# Nanobody substitutions at a methionine-bearing loop of a DUF4399 protein

A methionine in a surface loop marks this site on the target, a DUF4399 domain-containing protein from Burkholderiales. The starting nanobody gathers CDR1, CDR2 and framework side chains around it, while CDR3 runs along a nearby target strand. All structures and changes in binding described here come from computation, not measurement.

Target sequence: MQLTTVFLRRAGVVIAGSLLAASAFAQSVSFVEPLDGATVSSPFKVKFAVKGMDVKPAGDMTAKTGHHHLLINKGAMKAGEMIPMDDMHLHFGKGQTETEVKLPPGQYTLTMQFANGAHQSYGPEWAKSIQVTVK

Starting nanobody: EVQLLESGGGLVQPGGSLRLSCAASGFSISDYQMSWVRQAPGKGPEWVSGIDPITGTTYYADSVKGRFTISRDNSKNTLYLQMNSLRAEDTAVYYCARHDESLATIGGDYRGQGTLVTVSS

Modelled complex:
Amino acid sequence: MQLTTVFLRRAGVVIAGSLLAASAFAQSVSFVEPLDGATVSSPFKVKFAVKGMDVKPAGDMTAKTGHHHLLINKGAMKAGEMIPMDDMHLHFGKGQTETEVKLPPGQYTLTMQFANGAHQSYGPEWAKSIQVTVK
Amino acid sequence: EVQLLESGGGLVQPGGSLRLSCAASGFSISDYQMSWVRQAPGKGPEWVSGIDPITGTTYYADSVKGRFTISRDNSKNTLYLQMNSLRAEDTAVYYCARHDESLATIGGDYRGQGTLVTVSS
């Protein structure tokens, strides 16, 4: 009796681990450019897109709308978490879908995070990370 | 022409207070993300505080939370930084910065000449 319960718990953990297909969540938000692994010169163009929501300016709380945030050397944020306004969290609150970015030479993880009009993250399902080298 | 003019810096003892002002012209501060950035001697720029033009939400670096308060007066087109409980490590030139979302850059697209804050006995 207890043996079956133990096996089900272990199998459930393995199956839950297989739900790491959460990596497919990045399909909703994308970098049009640069491509993952690119080497770029500063300043460089960043173009981004979202599927399944509409882009609206900051302050617009319409359901299924938001705007993009570029996170530098930061990963995806939890749903509902407010995105800081600092050097590592760039806000595109006018509804831009492209910008130029200035960074010193180095290697960076760039994360595009979609958030509602109050700058609250929609969570990892609405984020995408890429690696770039700035020369 | 965009101009940012910081004032209110000076010499103050540890534990003291200062209020910085940033008079803006050539644009409305209500339309832009505005911030305070500081640069200590021999160091790179450090973001201190910011304010969202649309929601009015204020943000602070961990090093200044609870001690500094950013505010603005849109009718005077002026940004403020109230600095309380000042420490020696707060010694820096303080800059007011505007952020243009079409060219994302660390430190913003315009900043003034700065105002020196020295915290020393």

Numbering is sequential along each chain and follows no antibody scheme. Each step makes a substitution in the incumbent, the best design up to that point.

## Step 1: I106P

Binder I106, in CDR3, rests against target D87, M88 and L103. With proline there, the complex is predicted to be tighter than with the starting design, and I106P is carried forward.

Proline keeps target D87 and L103 but gives up M88. Elsewhere, the backbone of binder D31 gains a hydrogen bond to target K94, and binder L103 meets target P43. The compact ring may hold CDR3 in a shape that suits the site.

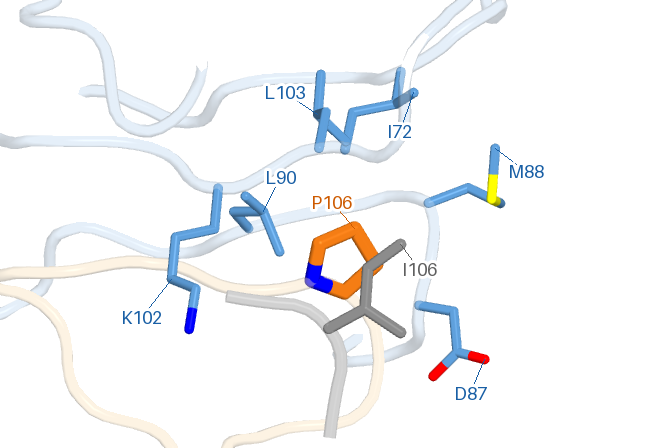
I106P, with the old side chain in gray, the new one in orange, and target residues including D87, M88 and L103 in blue. Throughout, dashed lines are the polar contacts of just the one model drawn; the text goes by what most predictions agree on, which may be fewer bonds.

## Step 2: P106Y

Tyrosine replaces binder P106, which touches target D87 and L103. After this substitution, the binder is expected to bind far more loosely, so proline stays.

The variant cannot be placed reliably on the target, leaving its contacts unknown. A large aromatic ring may not fit where proline does.

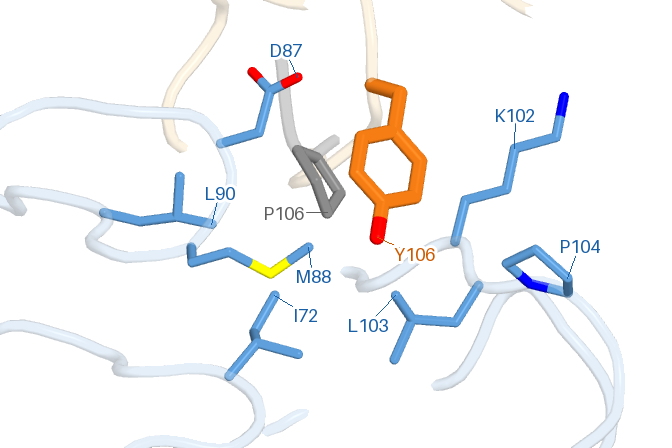
P106Y near target I72, D87, L90 and L103.

## Step 3: T105W

Binder T105, a CDR3 residue that only grazes target L90 and K102, becomes tryptophan. Our model suggests that this severely hinders recognition of the target, and the incumbent stands.

No dependable bound arrangement emerges. The bulky indole may disturb the adjoining stretch of CDR3, which pairs with the target strand.

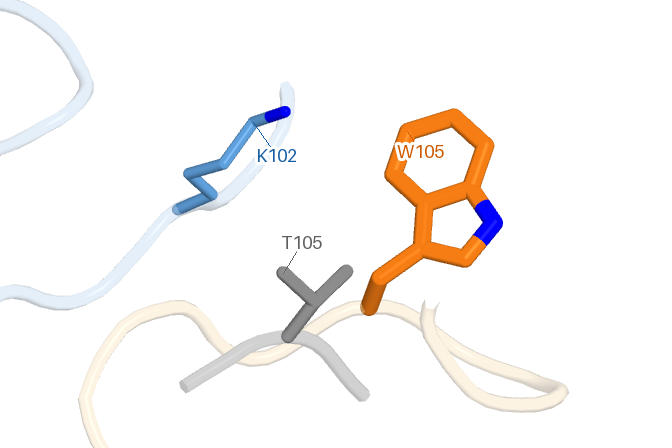
T105W beside target K102.

## Step 4: S28T

Binder S28, in CDR1, has no persistent contact with the target and is changed to threonine. Set against the incumbent, the variant is indistinguishable in predicted binding, and serine is kept.

Threonine makes no lasting contact either, so its extra methyl group probably has nothing to act on.

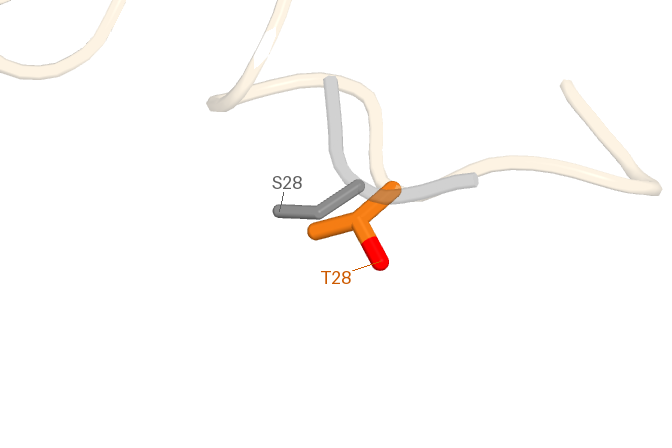
S28T, with no target residue near enough to draw.

## Step 5: M34D

Aspartate replaces binder M34, a CDR1 residue in marginal contact with target M85, the loop methionine. The resulting complex is predicted to be looser than the incumbent's, and the substitution is dropped.

Aspartate has no stable target contact. This position usually points into a nanobody's core, where a buried charge could unsettle the support for CDR1.

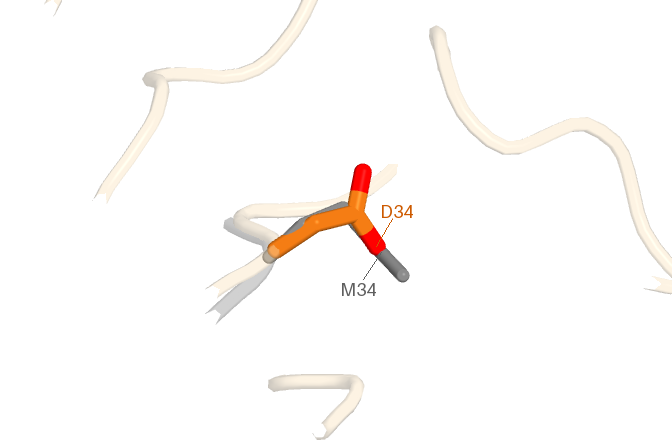
M34D, with no target residue within drawing distance.

## Step 6: E101T

Binder E101, in CDR3, becomes threonine. The glutamate lies against target F92 and hydrogen-bonds to Q96 and the backbone of G93 and K94, while its own backbone bonds to target T99. After E101T, the binder is expected to hold on much more weakly, so glutamate remains.

Threonine preserves the contacts with target F92, Q96 and T99 but loses G93 and K94, probably because it is too short to reach them. Along CDR3, binder S102 loses its backbone bond to target T99, and binder L103 and A104 part from target P43 and F92, respectively.

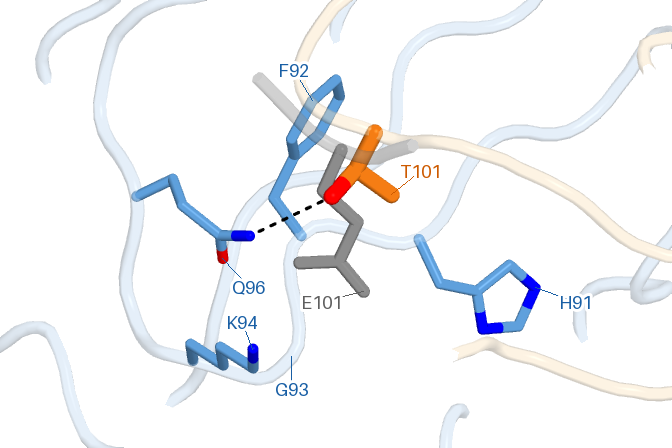
E101T with target F92, G93, K94 and Q96.

## Step 7: P106L

Binder P106, seated against target D87 and L103, is exchanged for leucine. Our model suggests that this hinders recognition, and the incumbent is unchanged.

Leucine touches the same residues, and the binder adds packing elsewhere with target M85, A58 and L90. However, binder E101 loses its bonds to the backbone of target G93 and K94, and binder L103 leaves target P43. Proline's advantage over both leucine and isoleucine may therefore lie in how it positions the rest of CDR3.

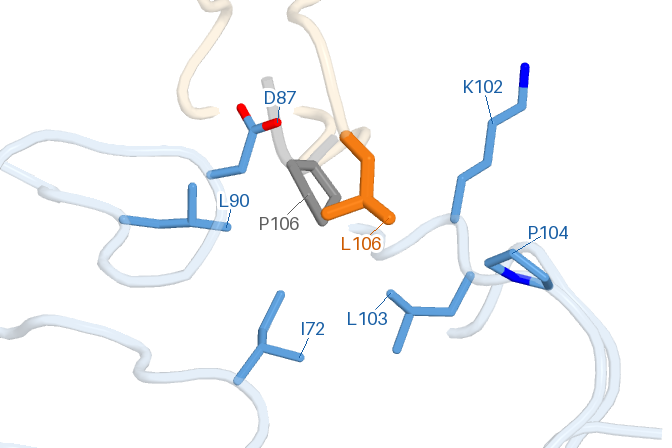
P106L near target I72, D87, L90 and L103.

## Step 8: Y59M

Methionine replaces binder Y59, a CDR2 residue that contacts target M82, M85 and H119 and hydrogen-bonds to that histidine. Compared with the incumbent, the variant has superior predicted binding, and Y59M is carried forward alongside I106P.

The new side chain leaves target H119 and lies along M82, I83, P84 and M85. Binder Q33 gains a hydrogen bond to the backbone of target M85, and binder I54 meets target A58 and G93. A flexible, nonpolar chain plausibly follows this hydrophobic loop better than a rigid ring does.

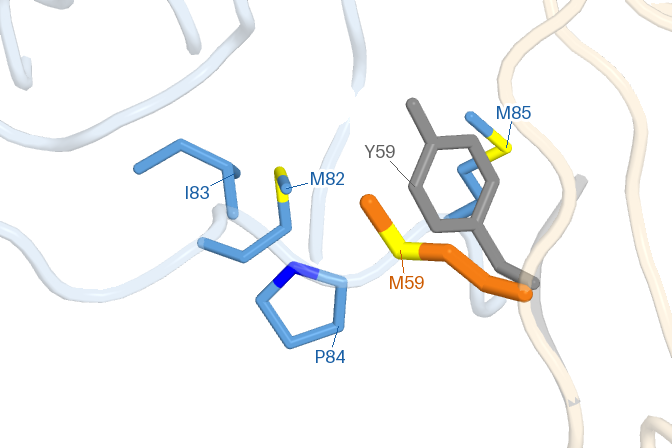
Y59M with target M82, I83, P84 and M85.

## Step 9: T105D

Binder T105, which now leans on target K102, becomes aspartate. The complex bearing T105D is modelled as looser than the incumbent's, so threonine stays.

Aspartate keeps the contact with target K102 and adds a salt bridge to it. Binder E101 gains packing against target Q96, while the backbone of binder G107 loses its hydrogen bond to target D87. The salt bridge may not repay the cost of stripping water from a carboxylate and bringing it toward the target's acidic loop.

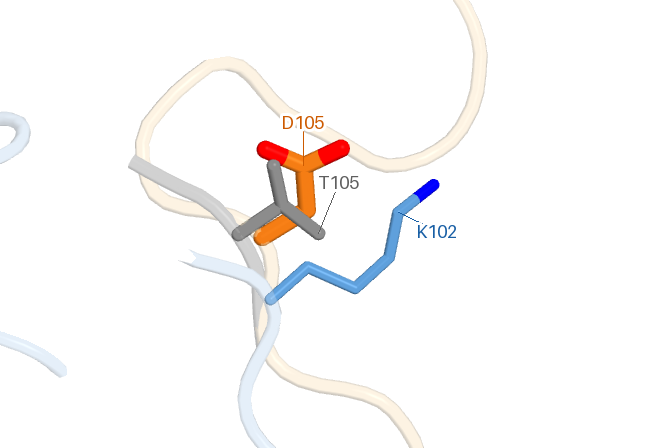
T105D beside target K102.

## Step 10: E101T

Threonine replaces binder E101 again, now with M59 present. Here the glutamate touches target H91 and F92 and retains its hydrogen bonds to G93, K94, Q96 and T99. After the substitution, the binder is predicted to bind more loosely, and the incumbent stands.

As in step 6, the bonds to the backbone of target G93 and K94 disappear, as does the one between binder S102 and target T99. The H91 contact goes too. The penalty is milder this time, but the repeated losses suggest that this position needs glutamate's reach.

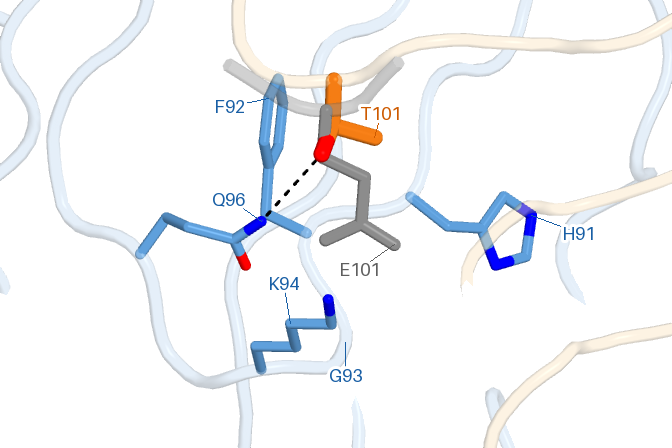
E101T with target H91, F92, G93, K94 and Q96.

## Step 11: G107L

Binder G107, in CDR3, hydrogen-bonds to target D87 through its backbone and is changed to leucine. Our model suggests that this enhances recognition, and G107L joins the incumbent.

Leucine trades the hydrogen bond for packing against target D87. Binder E101 gains packing with target K94, while binder I54 and P106 lose touch with target G93 and I72, respectively. The benefit may come from covering more surface, or from a backbone less mobile than glycine's.

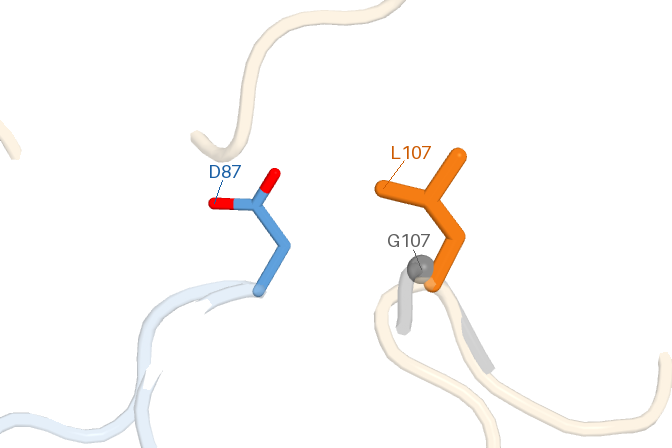
G107L beside target D87.

## Step 12: I51W

Tryptophan replaces binder I51, a CDR2 residue that just brushes target M85. Set against the incumbent, the variant is far inferior in computed binding, and isoleucine is kept.

Tryptophan finds no lasting target contact. Binder W47 loses its packing and hydrogen bond with target M85 and picks up D87, and binder D31 loses its bond to target K94. New contacts from binder T55 to target H119 and from binder E101 to target H91 apparently do not compensate. Position 51 normally faces inward, so extra bulk probably distorts the surface that cradles target M85.

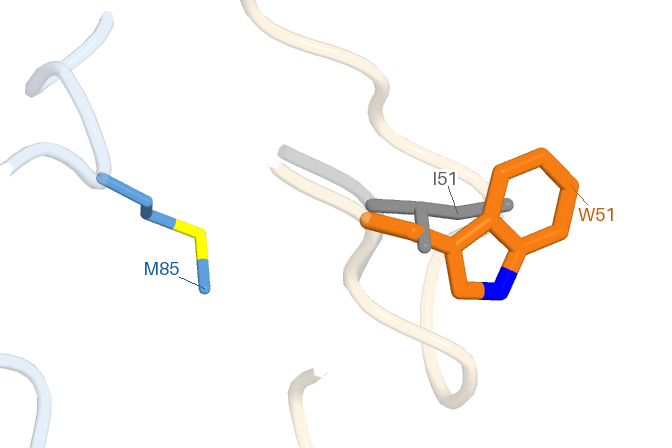
I51W with target M85.

## Step 13: L103H

The binder's own L103, in CDR3, touches target P43 and E100 and becomes histidine. The predicted complex is about as tight as the incumbent's, and leucine is retained.

Histidine keeps target E100 and lets go of P43, which suggests that the P43 contact contributes little.

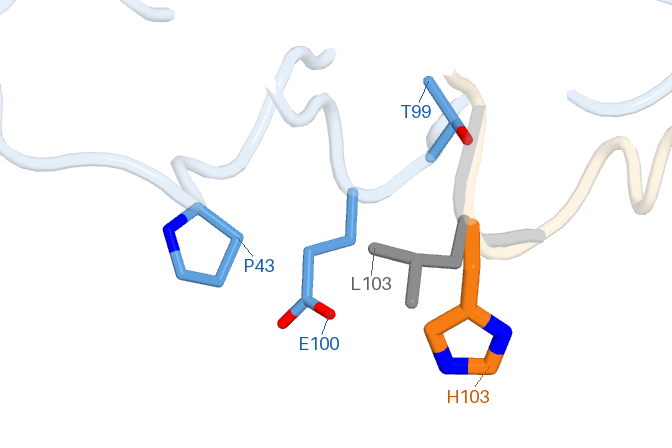
Binder L103H with target P43, T99 and E100.

## Step 14: P106Y

Binder P106, still against target D87 and L103, is changed to tyrosine with M59 and L107 now in place. After P106Y, the binder is expected to bind far more loosely, so proline remains.

As in step 2, the model cannot settle on a bound structure. The difficulty probably lies in tyrosine's bulk, together with the loss of proline's restraint on the loop.

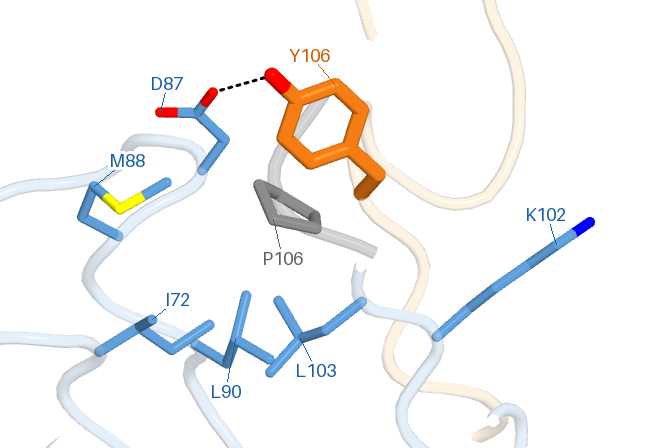
P106Y near target D87, M88, K102 and L103.

## Step 15: T55Q

Glutamine replaces binder T55, a CDR2 residue that skims target G59, G117 and H119. Our model suggests that this strongly hinders recognition, and the substitution is dropped.

Glutamine makes only faint contact with target P57, A58, G59 and D60. Binder I54, T57 and E101 lose packing with target A58, M85 and K94, respectively, while binder Q33, W47 and P53 gain it with target H91, P84 and K94. The longer side chain may shift how the whole binder sits, though the contacts do not clearly explain so large a loss.

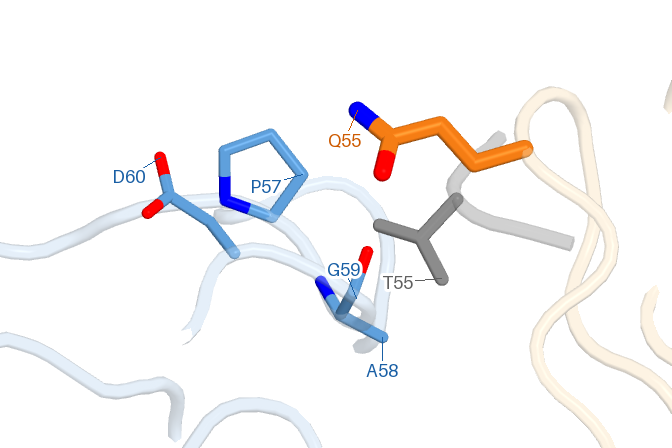
T55Q with target P57, A58, G59 and D60.

## The design with Y59M, I106P and G107L

The best-ranked design of the series carries Y59M, I106P and G107L. Its predicted binding is far better than the starting nanobody's, and its interface is modelled with confidence.

Final nanobody: EVQLLESGGGLVQPGGSLRLSCAASGFSISDYQMSWVRQAPGKGPEWVSGIDPITGTTMYADSVKGRFTISRDNSKNTLYLQMNSLRAEDTAVYYCARHDESLATPLGDYRGQGTLVTVSS

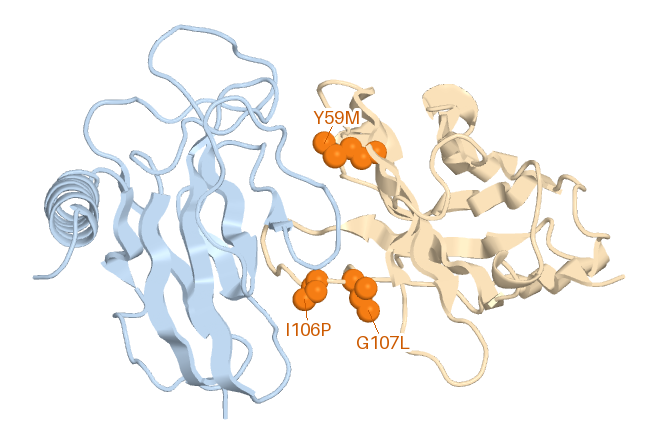
The whole final complex, with the target in pale blue, the binder in pale orange and the side chains that differ from the start as orange spheres.

## What this target wants from a binder

The predictions favor a binder that both surrounds target M85 and pairs with the nearby strand. Binder Q33, W47, T57 and M59 enclose the methionine, with a flexible, nonpolar side chain preferred over tyrosine at 59. Binder D52 adds a hydrogen bond to target H119.

In CDR3, binder S102 and A104 pair backbone to backbone with target E100, and A104 also with target K102. The favored binder side chains are a glutamate at 101 that reaches the backbone of target G93 and K94, a compact proline at 106, and leucine over glycine at 107, against target D87. Binder position 28 tolerates threonine, and 103 tolerates histidine.

The predictions disfavor large aromatics at binder positions 51, 105 and 106, aspartate at 34 or 105, shortening 101 to threonine and lengthening 55 to glutamine. They also show that a residue with little target contact is not necessarily free to change, and that a new salt bridge need not improve computed binding.